Researcher: The target is RuvC from Gammaproteobacteria, an enzyme that resolves Holliday junctions in DNA.

Target sequence: MRNETLSPRPRVQRDRRFVIGIDPDLSKSGVGIVRDGKLVDMLALNFPLLLRMVSECLDSQPLIILEDVETDSTTYHRAKTNHRQHARIAQNVGQVKGVKRVLVECLEDMGATVVQVKPMRGGVKGRAKTDADFFNRITGWEGRTNEDKRDAAMLALWA

Starting minibinder: MSPRSRRANDVFARAQEIAERVIEEDPSEEGDERARAVMRRARERFVEGGTPDEIIEEIEEWLAQ

Here is the predicted structure of the unmutated complex.
């Protein structure tokens, strides 16, 4: 059986892979920071601090990964007895999409390399989202986490 | 969009199609691991400076083994 983890290049030519996963949110976005395939930090940053952090890292040429999420519109109109709750949910979803769109534009304007990836089907990312103990086992992280941080970290680790 | 971002998005979109195919053909844990390996290879090769076509060709060749 072949080893799934392959060394990407000879040691003397090693690239310092620097990947930042961002999970945008209305107040604080989750941020996962990966170097050389290892999760080294997770942050929750509001929009101004997020932009500042990335701008300070630009010389290291990070690869910035966000999720390209298409919200299923079926959730907007199914609960007839709770129209106010569904309107609030739809407004929140739209606001997050707007924040992401502006974030991408700002990152591109400052010269960052930005990639938007579709959600992958498959168990690991989904399980890591809802199961913090599982997340800690597969990443080696030893601290507390939340869903937004875990989602951002998984973008940076598995894209 | 910058030229580097355009190349990255090209690579990642094409790699994701391959990874989805891998999962669809083998929904087991092994298929999931291979799909993750596709995405990891794409990222690592892109950071190393590979072109989109080179990276995708290498991934397909690896999968054919």

Where does the binder sit?

Modeller: Its two helices cover a largely hydrophobic patch that includes the target's Val19, Leu63, Val115, Val117 and Trp158. All structures and outcomes here are computed rather than measured, so real binding may differ. Each step is compared with the reference, the best design so far.

Researcher: Are serine in place of the binder's Ala35 and lysine in place of Arg36 likely to strengthen binding?

Modeller: No, they probably weaken it. Position 35 only grazes target Met120 either way, but the shorter lysine gives up most of arginine's packing on target Val124 and Trp158.

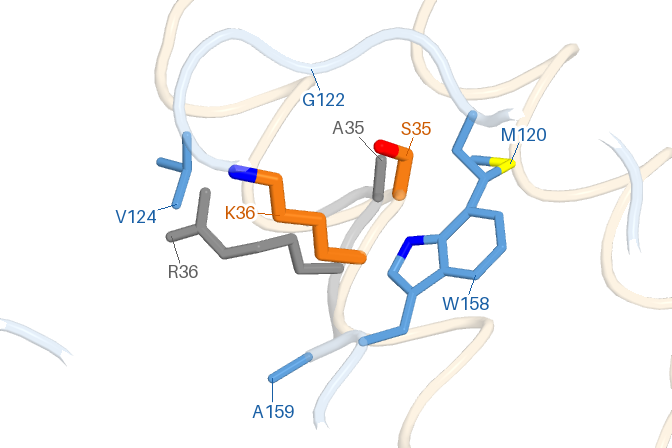
Lys36 and Ser35 near target Met120, Val124 and Trp158, with old side chains gray, new ones orange and target residues blue. In every panel, a dashed line is a polar contact in that particular model; some don't hold up in repeat predictions, and the text doesn't count them.

Researcher: Does methionine in place of Arg4, with arginine in place of Glu20, enhance affinity?

Modeller: No, predicted affinity is diminished. Met4 still rests on target Thr113 but loses the hydrogen bond to it. Arg20 adds only a brush with target Met120.

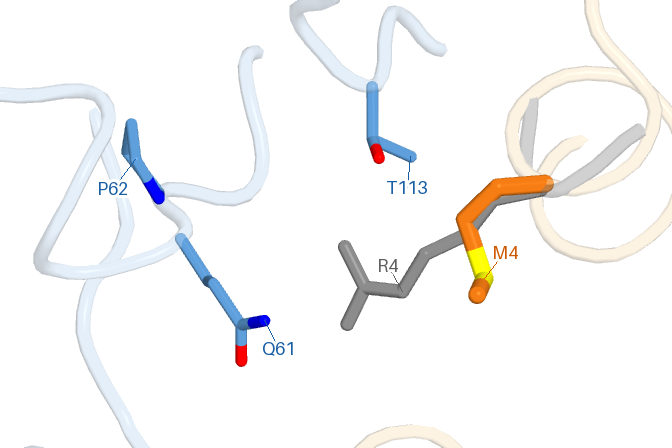
Methionine in place of Arg4, near target Gln61 and Thr113.

Researcher: Rate tyrosine in place of Phe12 with glutamine in place of Arg43: helps, hurts or neutral?

Modeller: Predicted to help greatly. Tyr12 keeps the ring's hydrophobic contacts, adds target Ile65 and hydrogen bonds to the target backbone at Ala159. Gln43 trades backbone bonds at target Ala156 and Leu157 for bonds to Ala159 and Arg17. Removing a positive charge near Arg17 may help, though neither mutation is isolated. Both enter the reference.

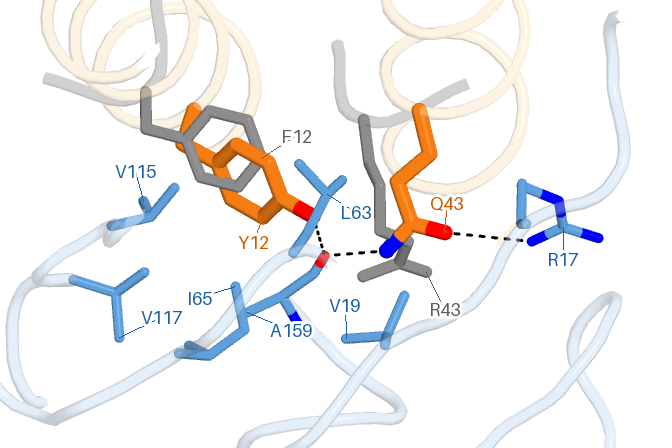
Gln43 and Tyr12 among target Arg17, Leu63, Ile65 and Ala159.

Researcher: Are serine in place of Asn9 and leucine in place of Val47 likely to strengthen binding?

Modeller: Yes, likely. Leucine keeps valine's contact with target Arg17 and also reaches Leu63. That hydrophobic contact may outweigh Ser9's loss of hydrogen bonds to the target backbone at Val114 and Gln116. Both are carried forward.

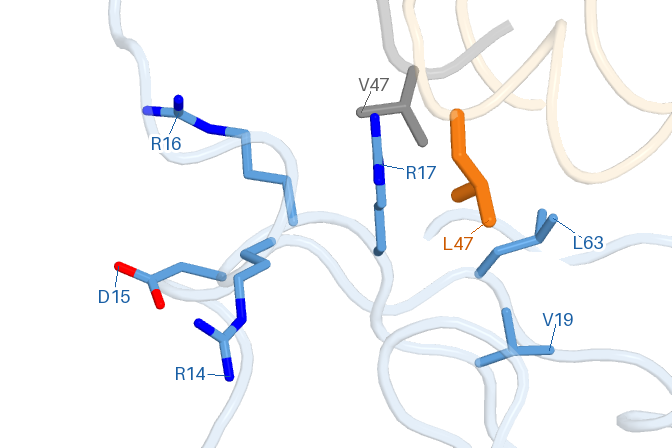
Leucine in place of Val47, beside target Arg17 and Leu63.

Researcher: Does glutamate in place of Ser5, with lysine in place of Arg40, enhance affinity?

Modeller: No, it is expected to fall sharply, and no reliable pose emerges. In the reference, Ser5 and Arg40 hydrogen bond to the target backbone at Val114 and Trp158 respectively. Either change could be responsible.

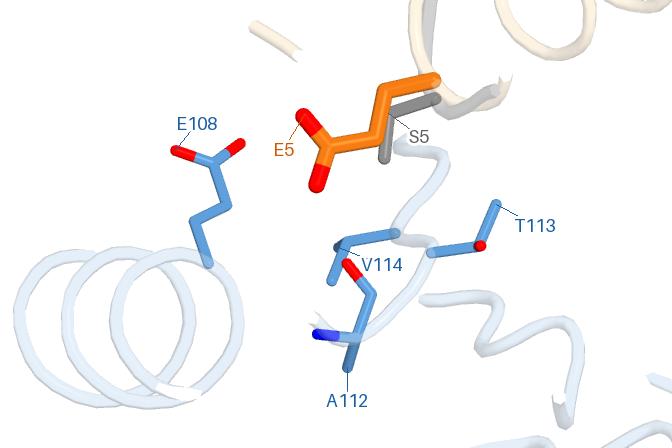
Glutamate in place of Ser5, overlaid on the reference pose near target Glu108 and Val114.

Researcher: How do asparagine in place of Ala8 and asparagine in place of Leu47 rate?

Modeller: They hurt badly in the prediction, and the binder docks differently. Asn8, replacing a marginal contact, bonds to target Trp158's backbone. Position 47 leaves target Arg17 and Leu63 for Gln13, perhaps because a small amide suits that patch poorly.

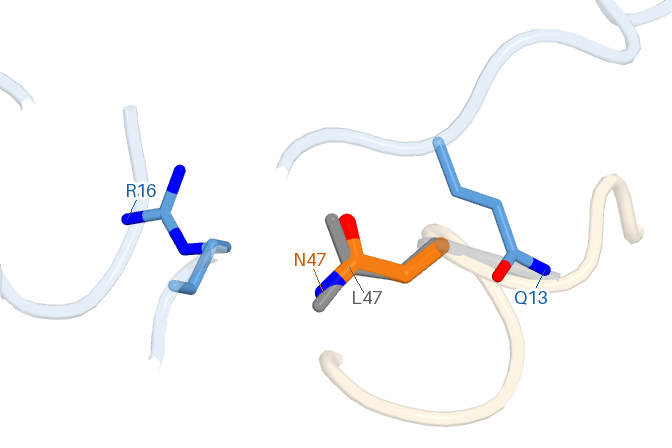
Asparagine in place of Leu47 near target Gln13 and Arg16, with the old binder overlaid on the new pose.

Researcher: Are leucine in place of Glu20 and tyrosine in place of Leu47 likely to strengthen binding?

Modeller: No, probably neutral. Tyr47 keeps leucine's partners, adds target Arg16 and bonds to the backbone of Phe18 and Leu63. Leu20 swaps a salt bridge with target Lys118 for contact with Met120. Gains and losses may cancel, and the reference stays.

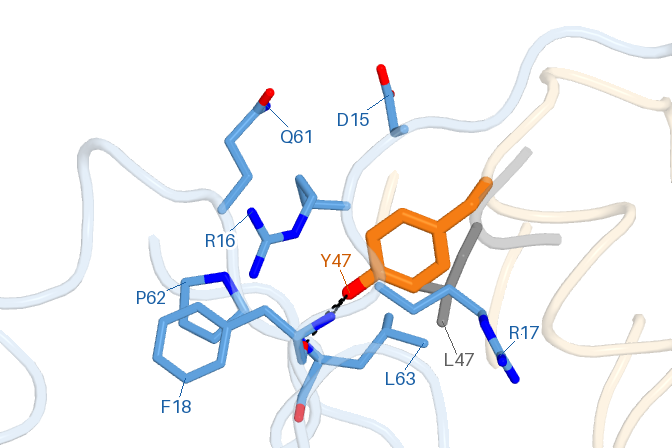
Tyrosine in place of Leu47, among target Arg16, Arg17, Phe18 and Leu63.

Researcher: Does tryptophan in place of Arg36, with asparagine in place of Glu48, enhance affinity?

Modeller: No, modelled affinity is much diminished. Trp36 reaches target Ile138 and Met154 but loses arginine's bond to Ala159's backbone, while uncharged Asn48 loses the salt bridge to target Arg17. The added packing apparently cannot compensate.

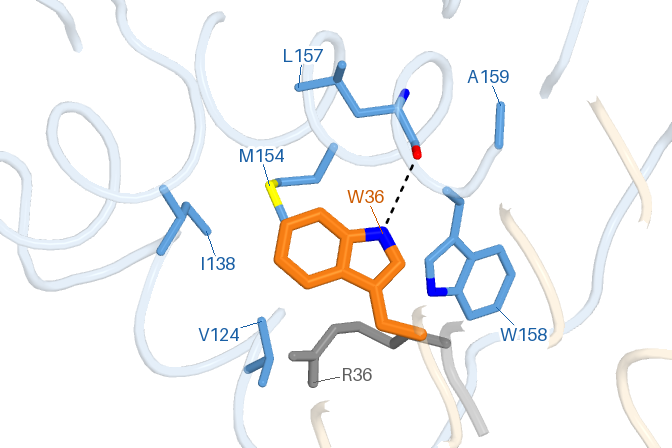
Tryptophan in place of Arg36, near target Val124, Ile138, Met154 and Trp158.

Researcher: Phenylalanine in place of Tyr12 with aspartate in place of Glu48: helps, hurts or neutral?

Modeller: Hurts, by the prediction. Phe12 touches the same target residues as tyrosine. Asp48 keeps the charge but seems too short to bridge to target Arg17, making it the likelier cause.

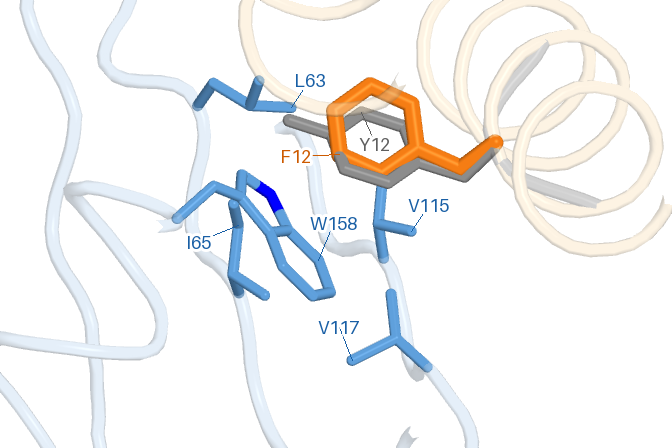
Phenylalanine in place of Tyr12, among target Leu63, Val115, Val117 and Trp158.

Researcher: Are glutamine in place of Ser5 and methionine in place of Tyr12 likely to strengthen binding?

Modeller: No, they probably weaken it greatly, and the pose shifts. Gln5 loses the bond to target Val114. Of the ring's hydrophobic partners on the target, Met12 keeps only Val115, suggesting that a flexible chain fills this space poorly.

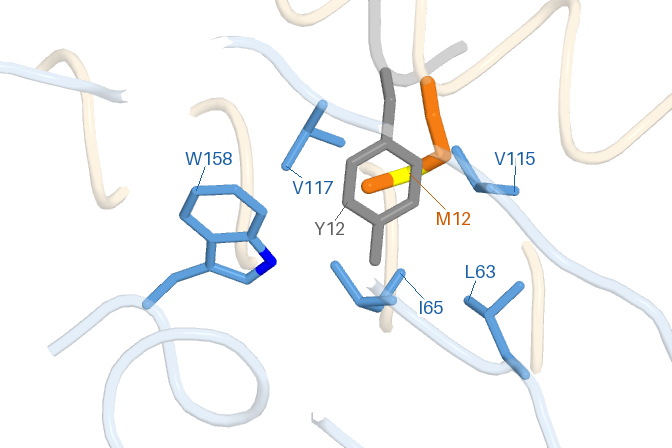
Methionine in place of Tyr12, near target Leu63, Val115 and Trp158.

Researcher: Does glutamine in place of Arg40, with methionine in place of Phe46, enhance affinity?

Modeller: No, a large drop is predicted. The binder moves, Gln40 loses arginine's hold on target Trp158, and Met46 hardly reaches target Leu63, where the ring sat. This pair cannot show which loss matters more.

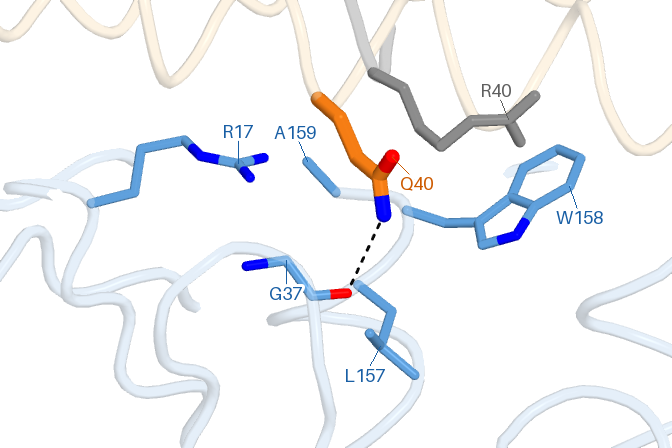
Glutamine in place of Arg40, near target Arg17, Leu157 and Trp158.

Researcher: How would you rate leucine in place of Ser5 with phenylalanine in place of Asp32?

Modeller: Expected to hurt badly, leaving no dependable pose. Neither side chain can hydrogen bond as Ser5 does to target Val114, or Asp32 to the target backbone at Gly123 and Val124. Both are also bulkier.

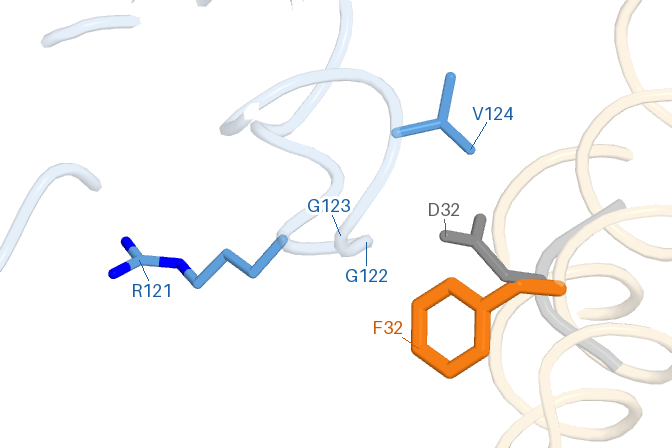
Phenylalanine in place of Asp32, overlaid on the reference pose near target Gly123 and Val124.

Researcher: Are isoleucine in place of Ala8 and methionine in place of Arg40 likely to strengthen binding?

Modeller: No, probably far weaker, with uncertain docking. Ala8 lies close to target Leu63, Thr113 and Val115, so isoleucine might crowd them. Met40 lacks arginine's donor groups for the target backbone.

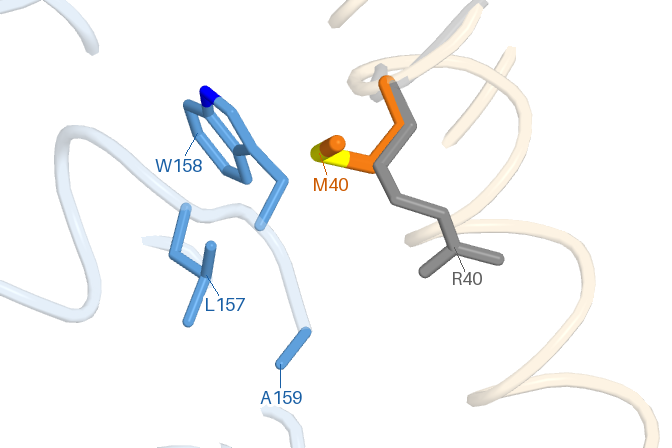
Methionine in place of Arg40, overlaid on the reference pose near target Trp158.

Researcher: Does aspartate in place of Ser9, with aspartate in place of Leu47, enhance affinity?

Modeller: No, computed affinity is greatly diminished, with no trustworthy pose. Ser9 skims target Val114 and Val115, and Leu47 covers target Leu63. Burying charges against those surfaces is plausibly costly, even with target Arg17 nearby.

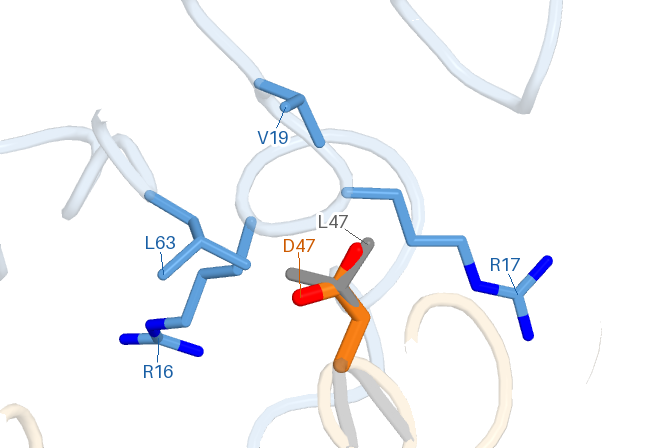
Aspartate in place of Leu47, overlaid on the reference pose near target Arg17 and Leu63.

Researcher: Rate lysine in place of Arg40 with methionine in place of Gln43.

Modeller: Predicted to hurt severely. Gln43's bonds to target Ala156 and Trp158 disappear, as does Arg40's grip on Trp158. The displaced binder puts Met43 on target Val102 and Lys40 near Gln95, so the lost bonds may have helped position it.

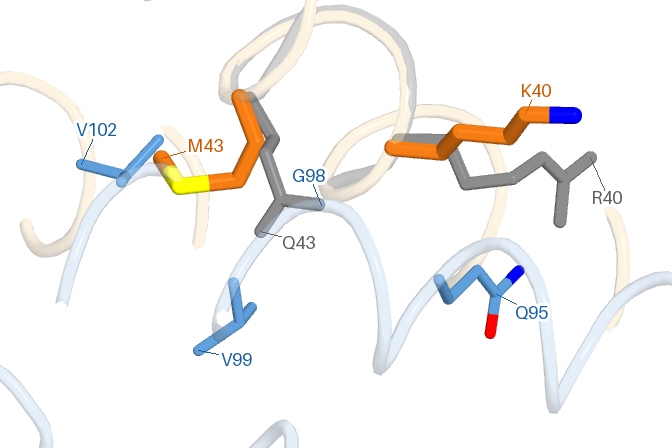
Met43 and Lys40 near target Gln95 and Val102, with the old binder overlaid on the new pose.

Researcher: Are leucine in place of Gln16 and lysine in place of Arg40 likely to strengthen binding?

Modeller: No, they probably weaken it greatly, and the pose is unresolved. Leucine cannot reproduce Gln16's bond to target Lys118's backbone. Lys40 has accompanied other steep drops, though never as the only mutation.

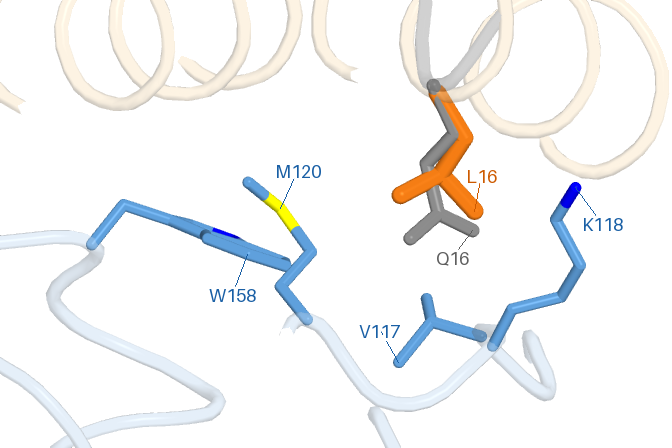
Leucine in place of Gln16, overlaid on the reference pose near target Lys118 and Met120.

Researcher: Does glutamate in place of Arg4, with tryptophan in place of Gln43, enhance affinity?

Modeller: No, it is modelled as far lower, without a convincing pose. Glu4 reverses the charge of a side chain bonded to target Gln61 and Thr113. Tryptophan may be too bulky for glutamine's spot beside target Val19.

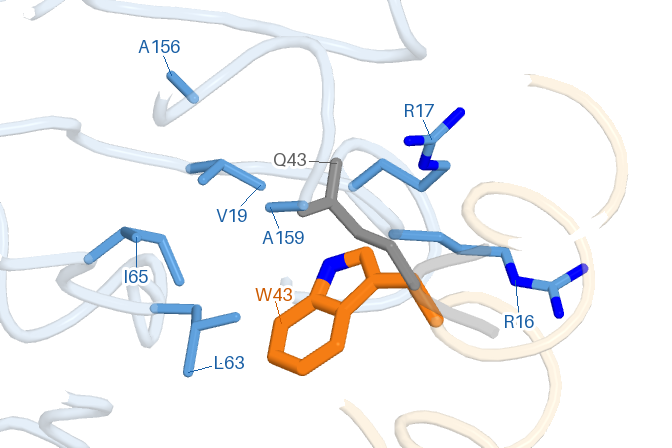
Tryptophan in place of Gln43, near target Val19 and Ala156.

Researcher: Serine in place of Ala13 with glutamine in place of Arg40: helps, hurts or neutral?

Modeller: Helps, in the prediction, so both are kept. Gln40 bonds to target Leu157's backbone instead of Trp158's. As the pose shifts, Tyr12 leaves target Leu63, Ile65 and Val115, while binder Val11 gains Trp158 and binder Ala19 and Glu20 gain Met120. Neither residue at 13 makes a lasting contact, so its role is unexplained. Gln40 fared badly alongside Met46, so its effect seems to depend on context.

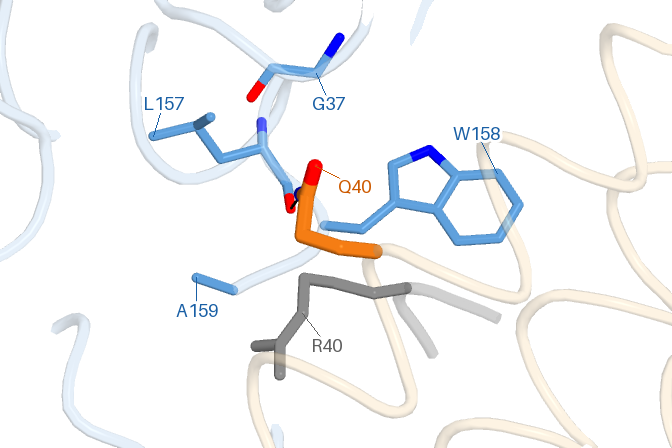
Glutamine in place of Arg40, beside target Leu157 and Trp158.

Researcher: Which design is best overall?

Modeller: That last one, carrying Ser9, Tyr12, Ser13, Gln40, Gln43 and Leu47. It is predicted to bind far better than the start, with a confidently modelled interface.

Final sequence: MSPRSRRASDVYSRAQEIAERVIEEDPSEEGDERARAVMQRAQERFLEGGTPDEIIEEIEEWLAQ

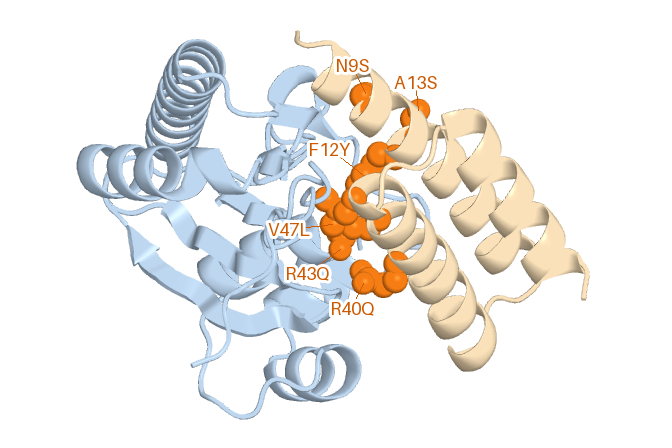
The final complex, with the target pale blue, the binder pale orange and side chains changed from the start as orange spheres.

Researcher: What does this target want from a binder?

Modeller: The predictions favor hydrophobic cover combined with hydrogen bonds to exposed backbone, though paired mutations make individual credit tentative. For cover, they favor an aromatic ring at binder position 12 against target Val117 and Trp158, phenylalanine at 46 on Leu63, and a large side chain such as leucine at 47 on Arg17.

For polar contacts, they favor binder Arg4, Ser5, Gln16, Gln40 and Gln43, which bond to the target backbone at Gln61, Val114, Lys118, Leu157 and Ala156 respectively, plus a full-length glutamate at 48 for target Arg17. They disfavor designs with larger residues at 5 or 8, small polar ones at 47, lysine at 40, or hydrophobic replacements for the hydrogen-bonding side chains.